Changing a nanobody against a STAS domain protein

A lysine on one of the target's helices stands out at this site, met by polar, charged and hydrophobic groups of the starting nanobody. The target is a STAS domain-containing protein from Methanocorpusculum. All structures and binding effects here come from computation, and none from laboratory measurement.

Target sequence: MKISKTVTDSKLILELDGKLDTRSAPEFRRCAESSLDGISAITLNFAKLTYMSSVGLSIILTMKKKLGPAGTLHIINAHGLVREVFEISGFDDLLVKE

Starting nanobody: QVQLQESGGGLVQPGGSLRLSCAASGSVFGVFIYGWYRQPPGKQREWVATIDIFGITDYADSVKGRFAISRDNAKNTVYLQMNDLKPEDTAVYYCNALRAKSDSWGQGTQVTVSS

Here is the predicted structure of the unmutated complex.
Amino acid sequence: MKISKTVTDSKLILELDGKLDTRSAPEFRRCAESSLDGISAITLNFAKLTYMSSVGLSIILTMKKKLGPAGTLHIINAHGLVREVFEISGFDDLLVKE
Amino acid sequence: QVQLQESGGGLVQPGGSLRLSCAASGSVFGVFIYGWYRQPPGKQREWVATIDIFGITDYADSVKGRFAISRDNAKNTVYLQMNDLKPEDTAVYYCNALRAKSDSWGQGTQVTVSS
């Protein structure tokens, strides 16, 4: 899995390309952990993400909790089975609707 | 809904230890993350530790190596073991549970570290 990172002021954008599963989760966790200093808003771009397991969801939710109550986290371009994970788990309010 | 009740707070000397407990009840199936937060006197509530459904833990830098979060799924209870306590650890400690559409908080338990 490839991760593209953009930081502008206090906003972090991560684009995930490939599959977020048990094998790739450690890489994503390390990226998230090293990227949150000074960040108040996160956008996760899932345009190229084809699979996400519940371990991936847990990492995303941990990022959100670490931002605190004033921080925001949104997901753009979730589709297919990945979008269904958010809908089935009940975390679809993280998804930006278009 | 998840209901959370903290216990185990109290007065302790610097260098001492406490174990906080957070008993969860209600719709506990589906909680993705349990967390501990604290609010020091006159400050904002701050994140301390989290444990996810896979047992993966994470800690604020200020408590790494001194605090340990754990959970007992059979008892629906989350623990915070606090060792080598310092005066700056004085705060009201809150338990938090995140499941779909709800973010539940306990009422808090006071921890006071007095030199």
């Amino acid at each position: 899995m490839k991760i593209s990172k953009t930081v502008t002021d206090s906003k972090l954008i991560l684009e995930l390309d490939g599959k977020l599963d048990t094998r790739s989760a450690p890489e994503f966790r390390r990226c998230a952990e090293s990227s949150l200093d000074g960040i108040s808003a996160i956008t996760l771009n899932f345009a190229k993400l084809t699979y996400m397991s519940s371990v991936g969801l847990s990492i995303i939710l941990t990022m959100k909790k670490k931002l605190g109550p004033a921080g925001t986290l949104h997901i753009i371009n979730a589709h297919g089975l990945v979008r269904e994970v958010f809908e089935i788990s009940g975390f679809d309010d993280l998804l930006v609707k278009e | 809904q998840v209901q959370l009740q903290e216990s185990g707070g109290g007065l302790v000397q610097p260098g001492g230890s406490l174990r906080l407990s957070c008993a969860a009840s209600g719709s506990v199936f589906g909680v993705f993350i349990y967390g501990w937060y604290r609010q020091p006197p006159g400050k904002q509530r701050e994140w301390v530790a989290t444990i996810d459904i896979f047992g993966i833990t994470d800690y604020a830098d200020s408590v790494k190596g001194r605090f340990a979060i754990s959970r007992d799924n059979a008892k629906n209870t989350v623990y915070l073991q606090m060792n080598d306590l310092k005066p700056e650890d004085t705060a009201v400690y809150y338990c938090n549970a995140l499941r779909a559409k709800s973010d539940s908080w306990g009422q808090g338990t006071q921890v006071t570290v007095s030199s």

That lysine is target K65, which lies near a hydrophobic patch formed by target L57, L61 and F91. Numbering runs sequentially along each chain, without an antibody scheme. Every change is in the nanobody, and each mutant is compared with the parent sequence, meaning the best design so far.

1. Problem: D52 in CDR2 rests against target S58. What does D52L do? Solution: It is predicted to be harmful, and the parent sequence stays. The mutant cannot be placed reliably on the target. Leucine may be a poor neighbour for the serine hydroxyl.

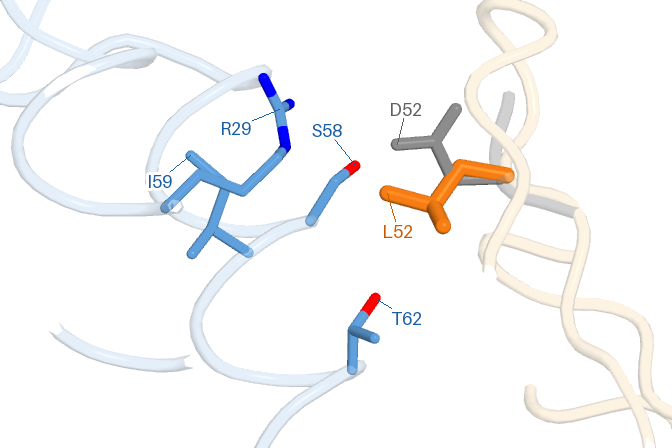
D52L overlaid on the earlier pose near target S58 and T62, with the old side chain gray, the new one orange and target residues blue. In every panel, a dashed line is a polar contact in that particular model; only those that persist from model to model count as bonds in the text.

2. Problem: In CDR3, A100 touches target G90 and K101 forms a salt bridge with target D92. How does A100P+K101G fare? Solution: It is expected to be a much stronger binder and becomes the parent sequence. P100 reaches target F91 as well as G90, while G101 makes no lasting contact. Nanobody W105 gains target P69, and D52 loses its packing against target S58. Proline and glycine may together suit the loop's turn, but their effects cannot be separated.

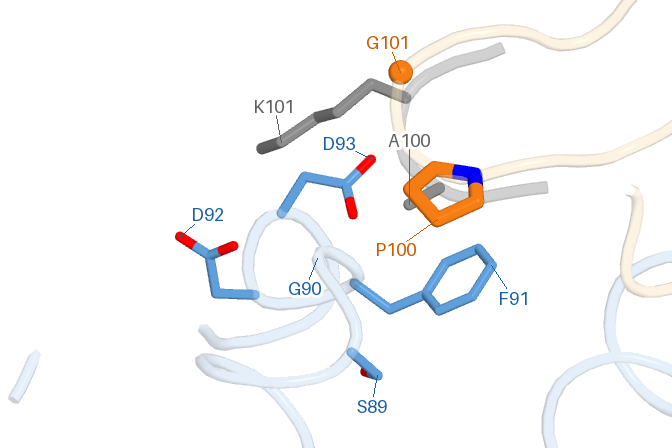
A100P+K101G beside target G90, F91 and D92.

3. Problem: N96 in CDR3 hydrogen-bonds to target K65, and P100 lies against target G90 and F91. What follows from N96Q+P100N? Solution: The pair is predicted to impair binding severely and is dropped. No dependable binding position emerges. The longer amide could misplace the hydrogen bond, or losing proline could loosen the loop.

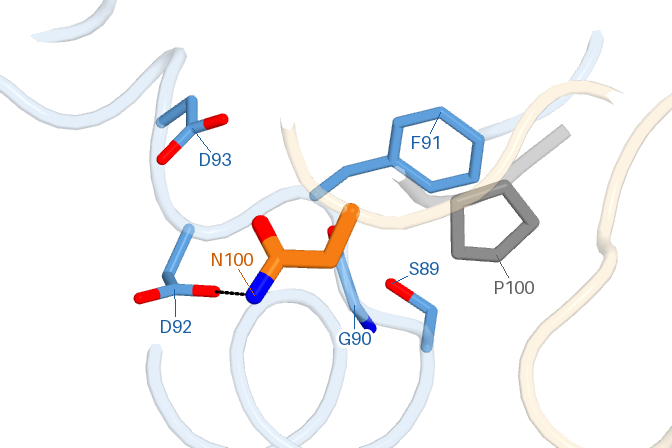
P100N near target G90 and F91.

4. Problem: L98 in CDR3 contacts target L61, K65 and F91. What is the effect of L98V? Solution: It is predicted to be very harmful, so leucine stays. The modelled complex becomes uncertain. Valine is also hydrophobic, but is probably too short to fill the space between these residues.

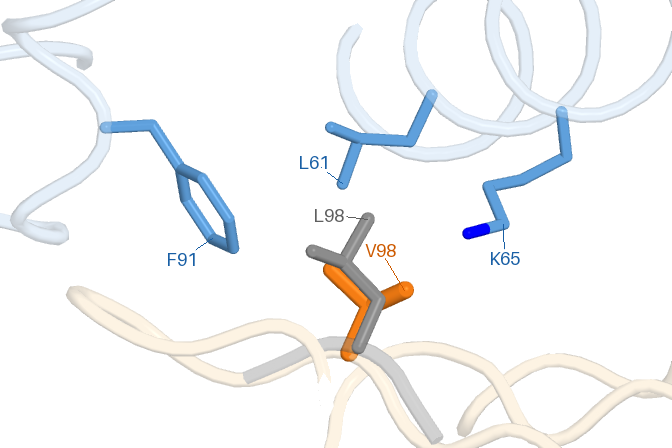
L98V among target L61, K65 and F91.

5. Problem: F32 in CDR1 now covers target L57, S58, L61 and F91. How does F32V compare? Solution: It is predicted to improve binding and is carried forward. V32 retains only target F91, while framework Y37 gains target P69. The nanobody may settle slightly differently, but the contacts do not readily explain the gain.

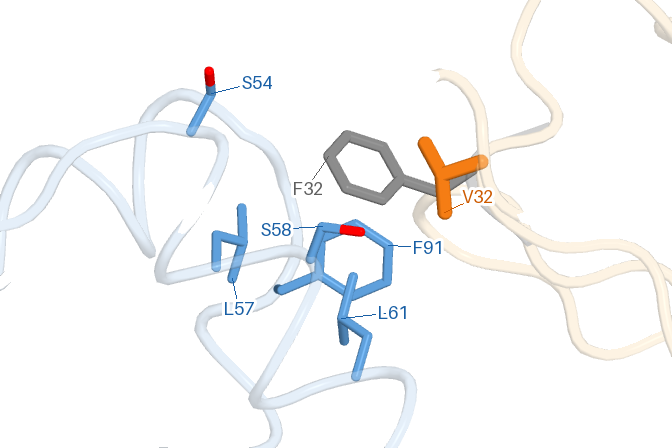
F32V facing target L57, S58, L61 and F91.

6. Problem: I33 in CDR1 lies against target L61, T62 and K65, and N96 hydrogen-bonds to that lysine. What does I33T+N96D do? Solution: A much weaker binder is expected, and neither change is kept. Its placement is unreliable. Aspartate could in principle pair with lysine, but burying a charge may be costly, and threonine offers less hydrophobic surface. Either could be responsible.

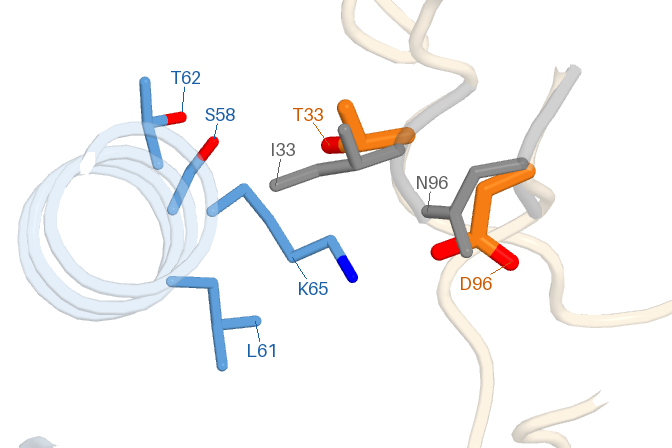
I33T+N96D overlaid on the earlier pose near target L61, T62 and K65.

7. Problem: In the current parent sequence, D52 hydrogen-bonds to target S58, and G101 only grazes target G90. What comes of D52N+G101N? Solution: The pair is predicted to be very harmful and is set aside. N52 keeps the hydrogen bond and N101 still brushes the same glycine, so the contacts leave the loss unexplained.

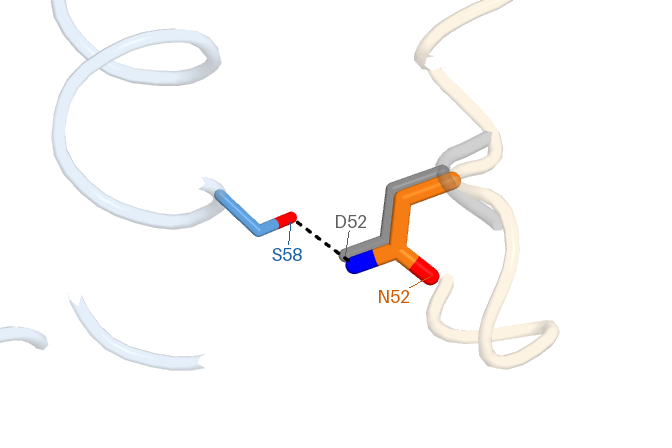
D52N beside target S58.

8. Problem: F54 in CDR2 sits against target S54, V55 and S58, and P100 against target G90 and F91. How does F54W+P100T fare? Solution: It is predicted to impair binding greatly, leaving the parent sequence unchanged. No trustworthy arrangement of the complex appears. A bulkier ring, a less constrained CDR3 or both may be the cause.

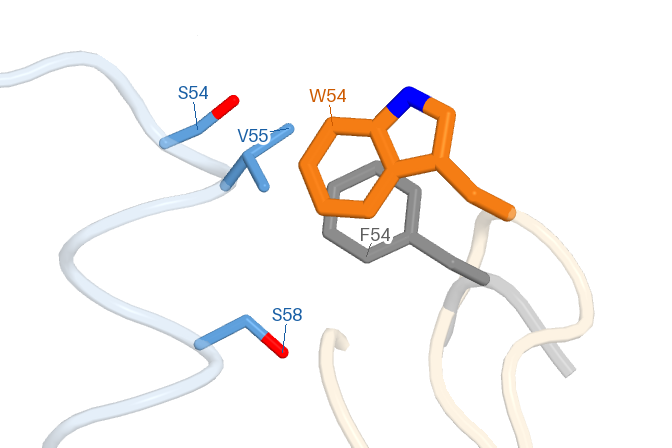
F54W near target S54, V55 and S58.

9. Problem: D103 in CDR3 forms a salt bridge with target K65. What happens with D103W? Solution: This mutant is expected to be a far weaker binder and is discarded. Where it would sit is unclear. Tryptophan adds bulk and removes the negative charge that presumably helps hold the lysine.

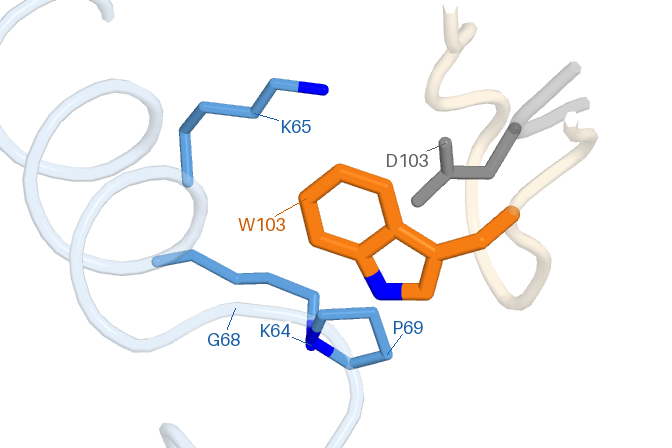
D103W near target K64, K65 and P69.

10. Problem: D52 supplies a hydrogen bond to target S58. What is the effect of D52Y? Solution: Binding is predicted to be badly impaired, so aspartate remains. The mutant has no well-defined position on the target. Tyrosine can form hydrogen bonds, but its hydroxyl sits at the end of a ring that may be too large here.

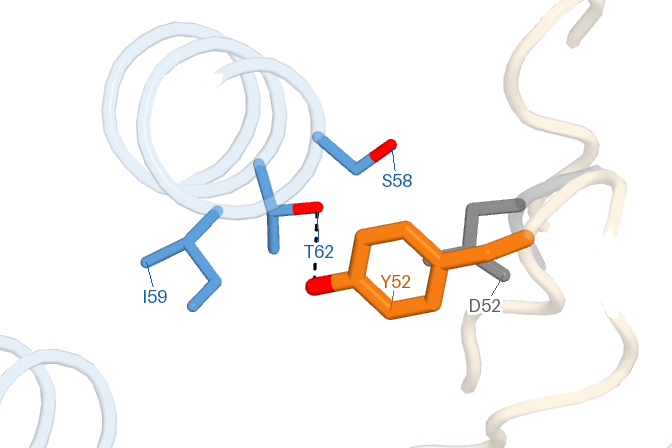
D52Y near target S58, I59 and T62.

11. Problem: With D52 again hydrogen-bonded to target S58, what does D52N do alone? Solution: It is predicted to be harmful and is not adopted. N52 preserves the bond, and nanobody D58 even gains a salt bridge with target R29. Contacts do not account for the decline. Since leucine, tyrosine and asparagine all fall short, the negative charge itself may matter. The larger loss in mutant 7 suggests that G101N adds a cost.

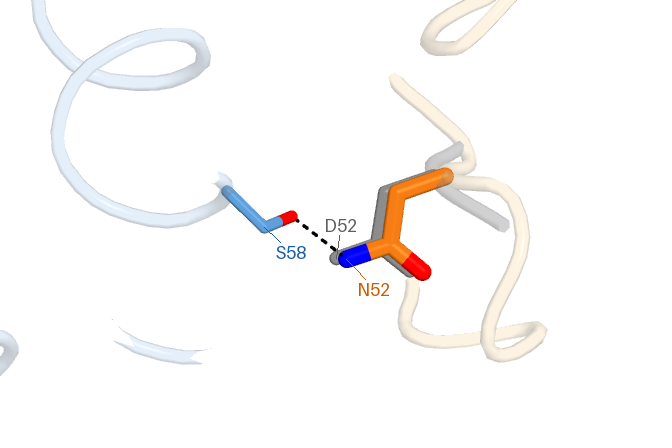
D52N next to target S58.

12. Problem: F54 contacts target S54, V55 and S58. How does F54W fare alone? Solution: It is expected to be a much weaker binder, and phenylalanine stays. W54 still meets target S54 and V55 but loses S58, perhaps because the larger ring fits the helix less closely. This change could suffice to explain mutant 8, leaving P100T unjudged.

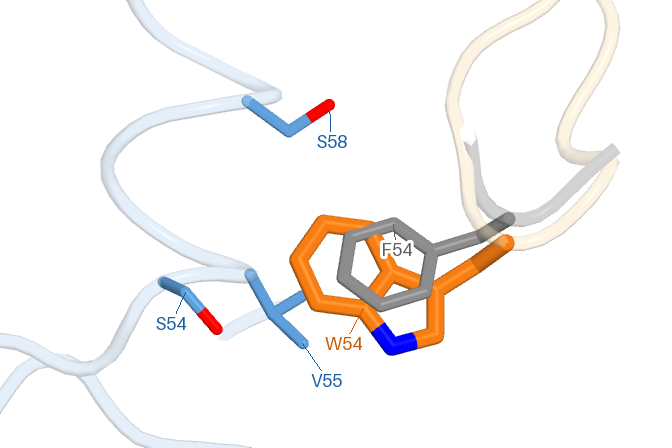
F54W beside target S54, V55 and S58.

13. Problem: F54 leans on target S54, V55 and S58, while G101 skims target G90. What results from F54D+G101A? Solution: The combination is predicted to be very harmful and is dropped. The complex cannot be modelled with confidence. A small charged group is probably a poor cover for the target's valine, though alanine might also strain the CDR3 turn.

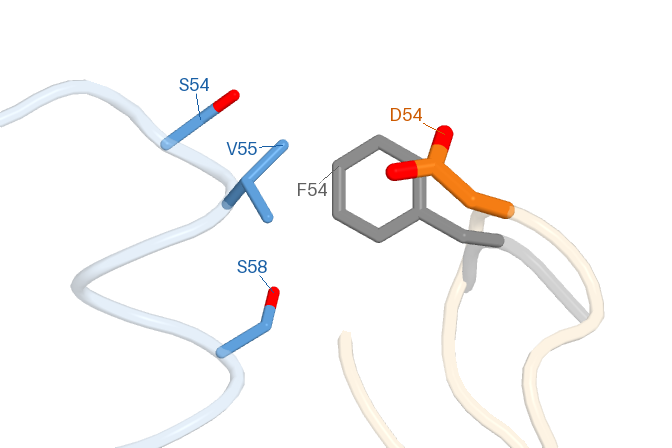
F54D near target S54, V55 and S58.

14. Problem: D103 pairs with the charge of target K65. What does D103Y do? Solution: It is predicted to impair binding sharply, so the parent sequence holds. As with tryptophan, the binding position is uncertain. An aromatic ring, even with a hydroxyl, seems unable to replace the salt bridge.

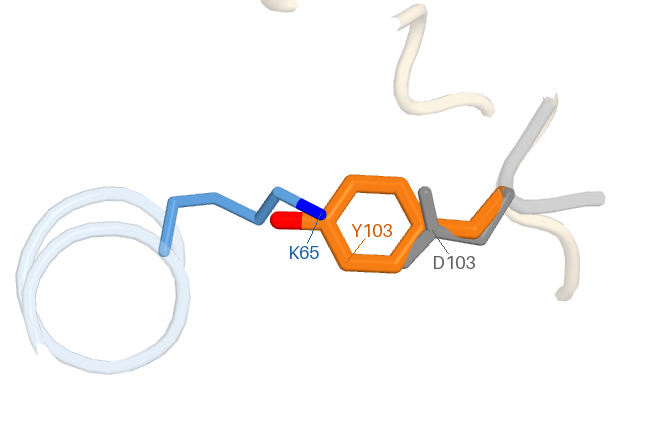
D103Y overlaid on the earlier pose near target K65.

15. Problem: V32 touches target F91, which R99 in CDR3 only brushes. How does V32W+R99K compare? Solution: It is expected to be a stronger binder and becomes the parent sequence. W32 spreads over target S54, L57, S58, L61 and F91, K99 remains peripheral, and nanobody I33 loses target T62. Broader hydrophobic coverage is a plausible reason, but R99K may contribute. Size alone cannot be the rule, because valine is also predicted to outdo phenylalanine here.

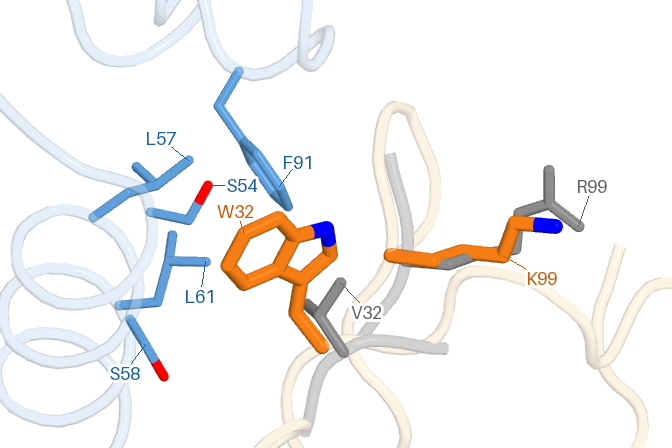
V32W+R99K with target S54, L57, S58, L61 and F91.

16. Problem: F54 rests on target S54, V55 and S58, and D103 forms its salt bridge with target K65. What follows from F54Y+D103Y? Solution: A large impairment of binding is predicted, and neither change is kept. Y54 preserves the old contacts, but Y103 finds no stable partner, and framework R45 and W105 both lose target P69. Given mutant 14, D103Y is the likelier cause, while the effect of F54Y remains open.

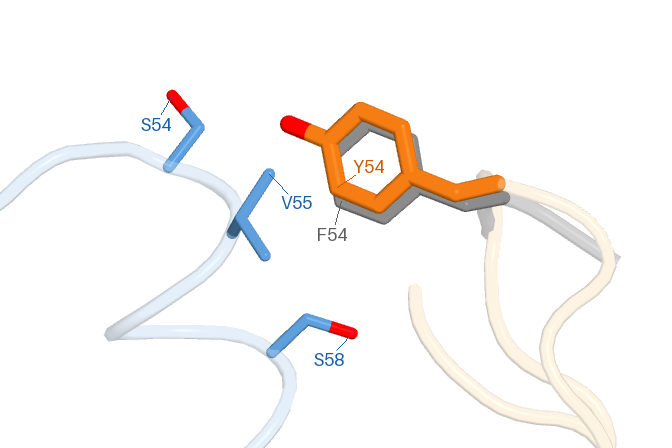
F54Y beside target S54, V55 and S58.

17. Problem: F54 covers target S54, V55 and S58. D58, also in CDR2, packs against target K66 and forms a salt bridge with it, close to the like charge of target E33. What does F54L+D58E do? Solution: It is predicted to be harmful and is set aside. L54 merely grazes target V55. E58 keeps the salt bridge and the acidic neighbour but loses the packing. Reduced surface contact at either position could explain the result.

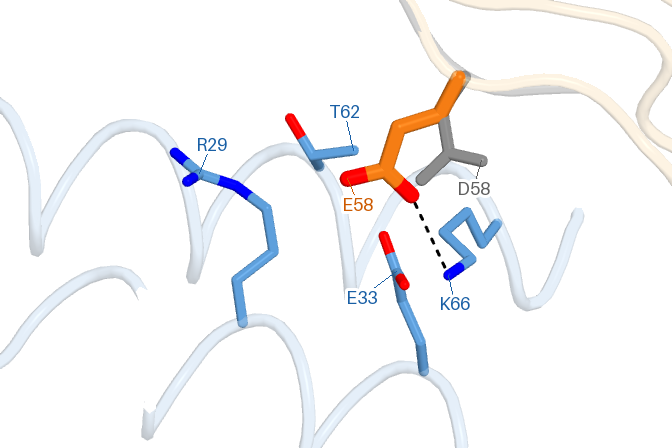
D58E among target R29, E33, T62 and K66.

18. Problem: F54 meets target S54, V55 and S58, and G101 lies at the fringe of target G90. How does F54M+G101Q fare? Solution: A weaker binder is expected, so the parent sequence stays. M54 holds target S54 and V55 but loses S58, while Q101 remains marginal. Flexible methionine may fit less well than a flat ring, although losing glycine could matter too.

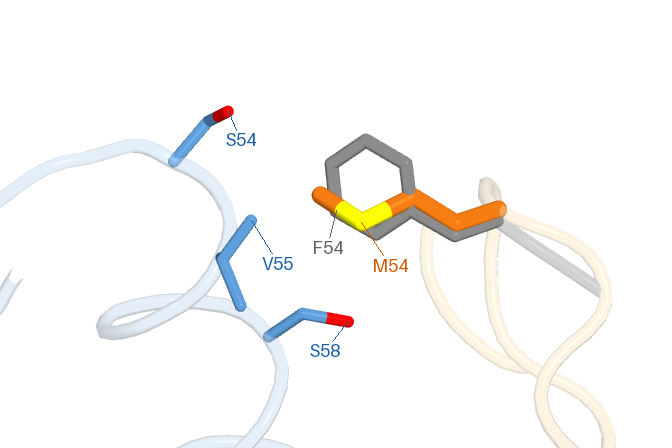
F54M near target S54, V55 and S58.

19. Problem: N96 hydrogen-bonds to target K65, and K99 lightly touches target F91. What is the effect of N96Y+K99S? Solution: The pair is predicted to be very harmful and is dropped. Y96 presses against the lysine without the hydrogen bond, and S99 stays peripheral. Nanobody Y37 gains target G68 and T50 gains target T62, but I33 and D58 lose their packing against target K65 and K66, respectively. The tyrosine may disturb the lysine's surroundings, though its effect is not isolated.

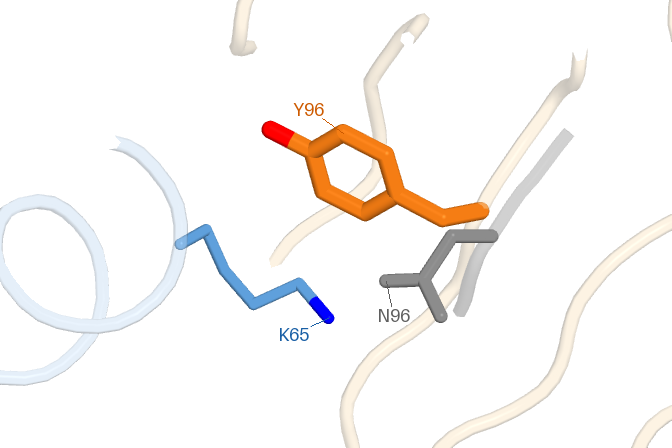
N96Y beside target K65.

The best design overall is mutant 15, which carries F32W+R99K+A100P+K101G relative to the start. It is expected to be a much stronger binder than the starting nanobody, and its interface is modelled with confidence.

Final nanobody: QVQLQESGGGLVQPGGSLRLSCAASGSVFGVWIYGWYRQPPGKQREWVATIDIFGITDYADSVKGRFAISRDNAKNTVYLQMNDLKPEDTAVYYCNALKPGSDSWGQGTQVTVSS

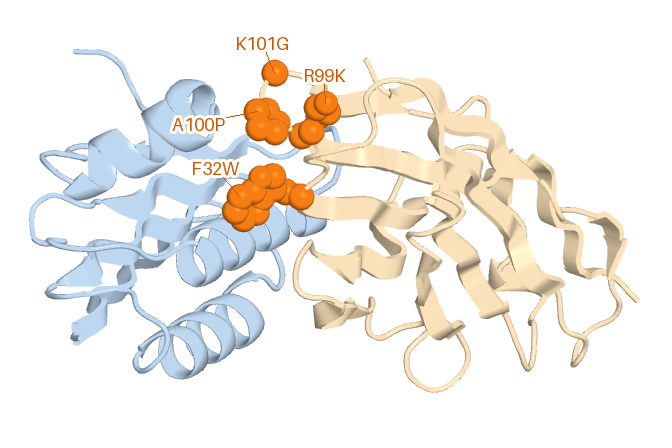
The whole final complex, with the target pale blue, the nanobody pale orange and side chains that differ from the start as orange spheres.

The predictions favor a binder that surrounds target K65, with a salt bridge from D103, a hydrogen bond from N96, a backbone hydrogen bond from Y37, and packing from I33 and L98. Across target L57, L61 and F91 they favor hydrophobic side chains: leucine at 98 and, alongside K99, tryptophan at 32. Along target S54, V55 and S58, the preferred residues are phenylalanine at 54 and aspartate at 52. P100 and G101 together suit the stretch from target S89 to F91. At the edges of the modelled site, nanobody W47 and D58 meet target K66, while Y37, R45 and W105 meet target P69.

The predictions argue against aromatic residues at 103, valine at 98, tryptophan at 54, and leucine, tyrosine or asparagine at 52. Replacing I33, N96, D58, P100 or G101 also looks risky, but those changes appear only in pairs, so their individual costs are unknown.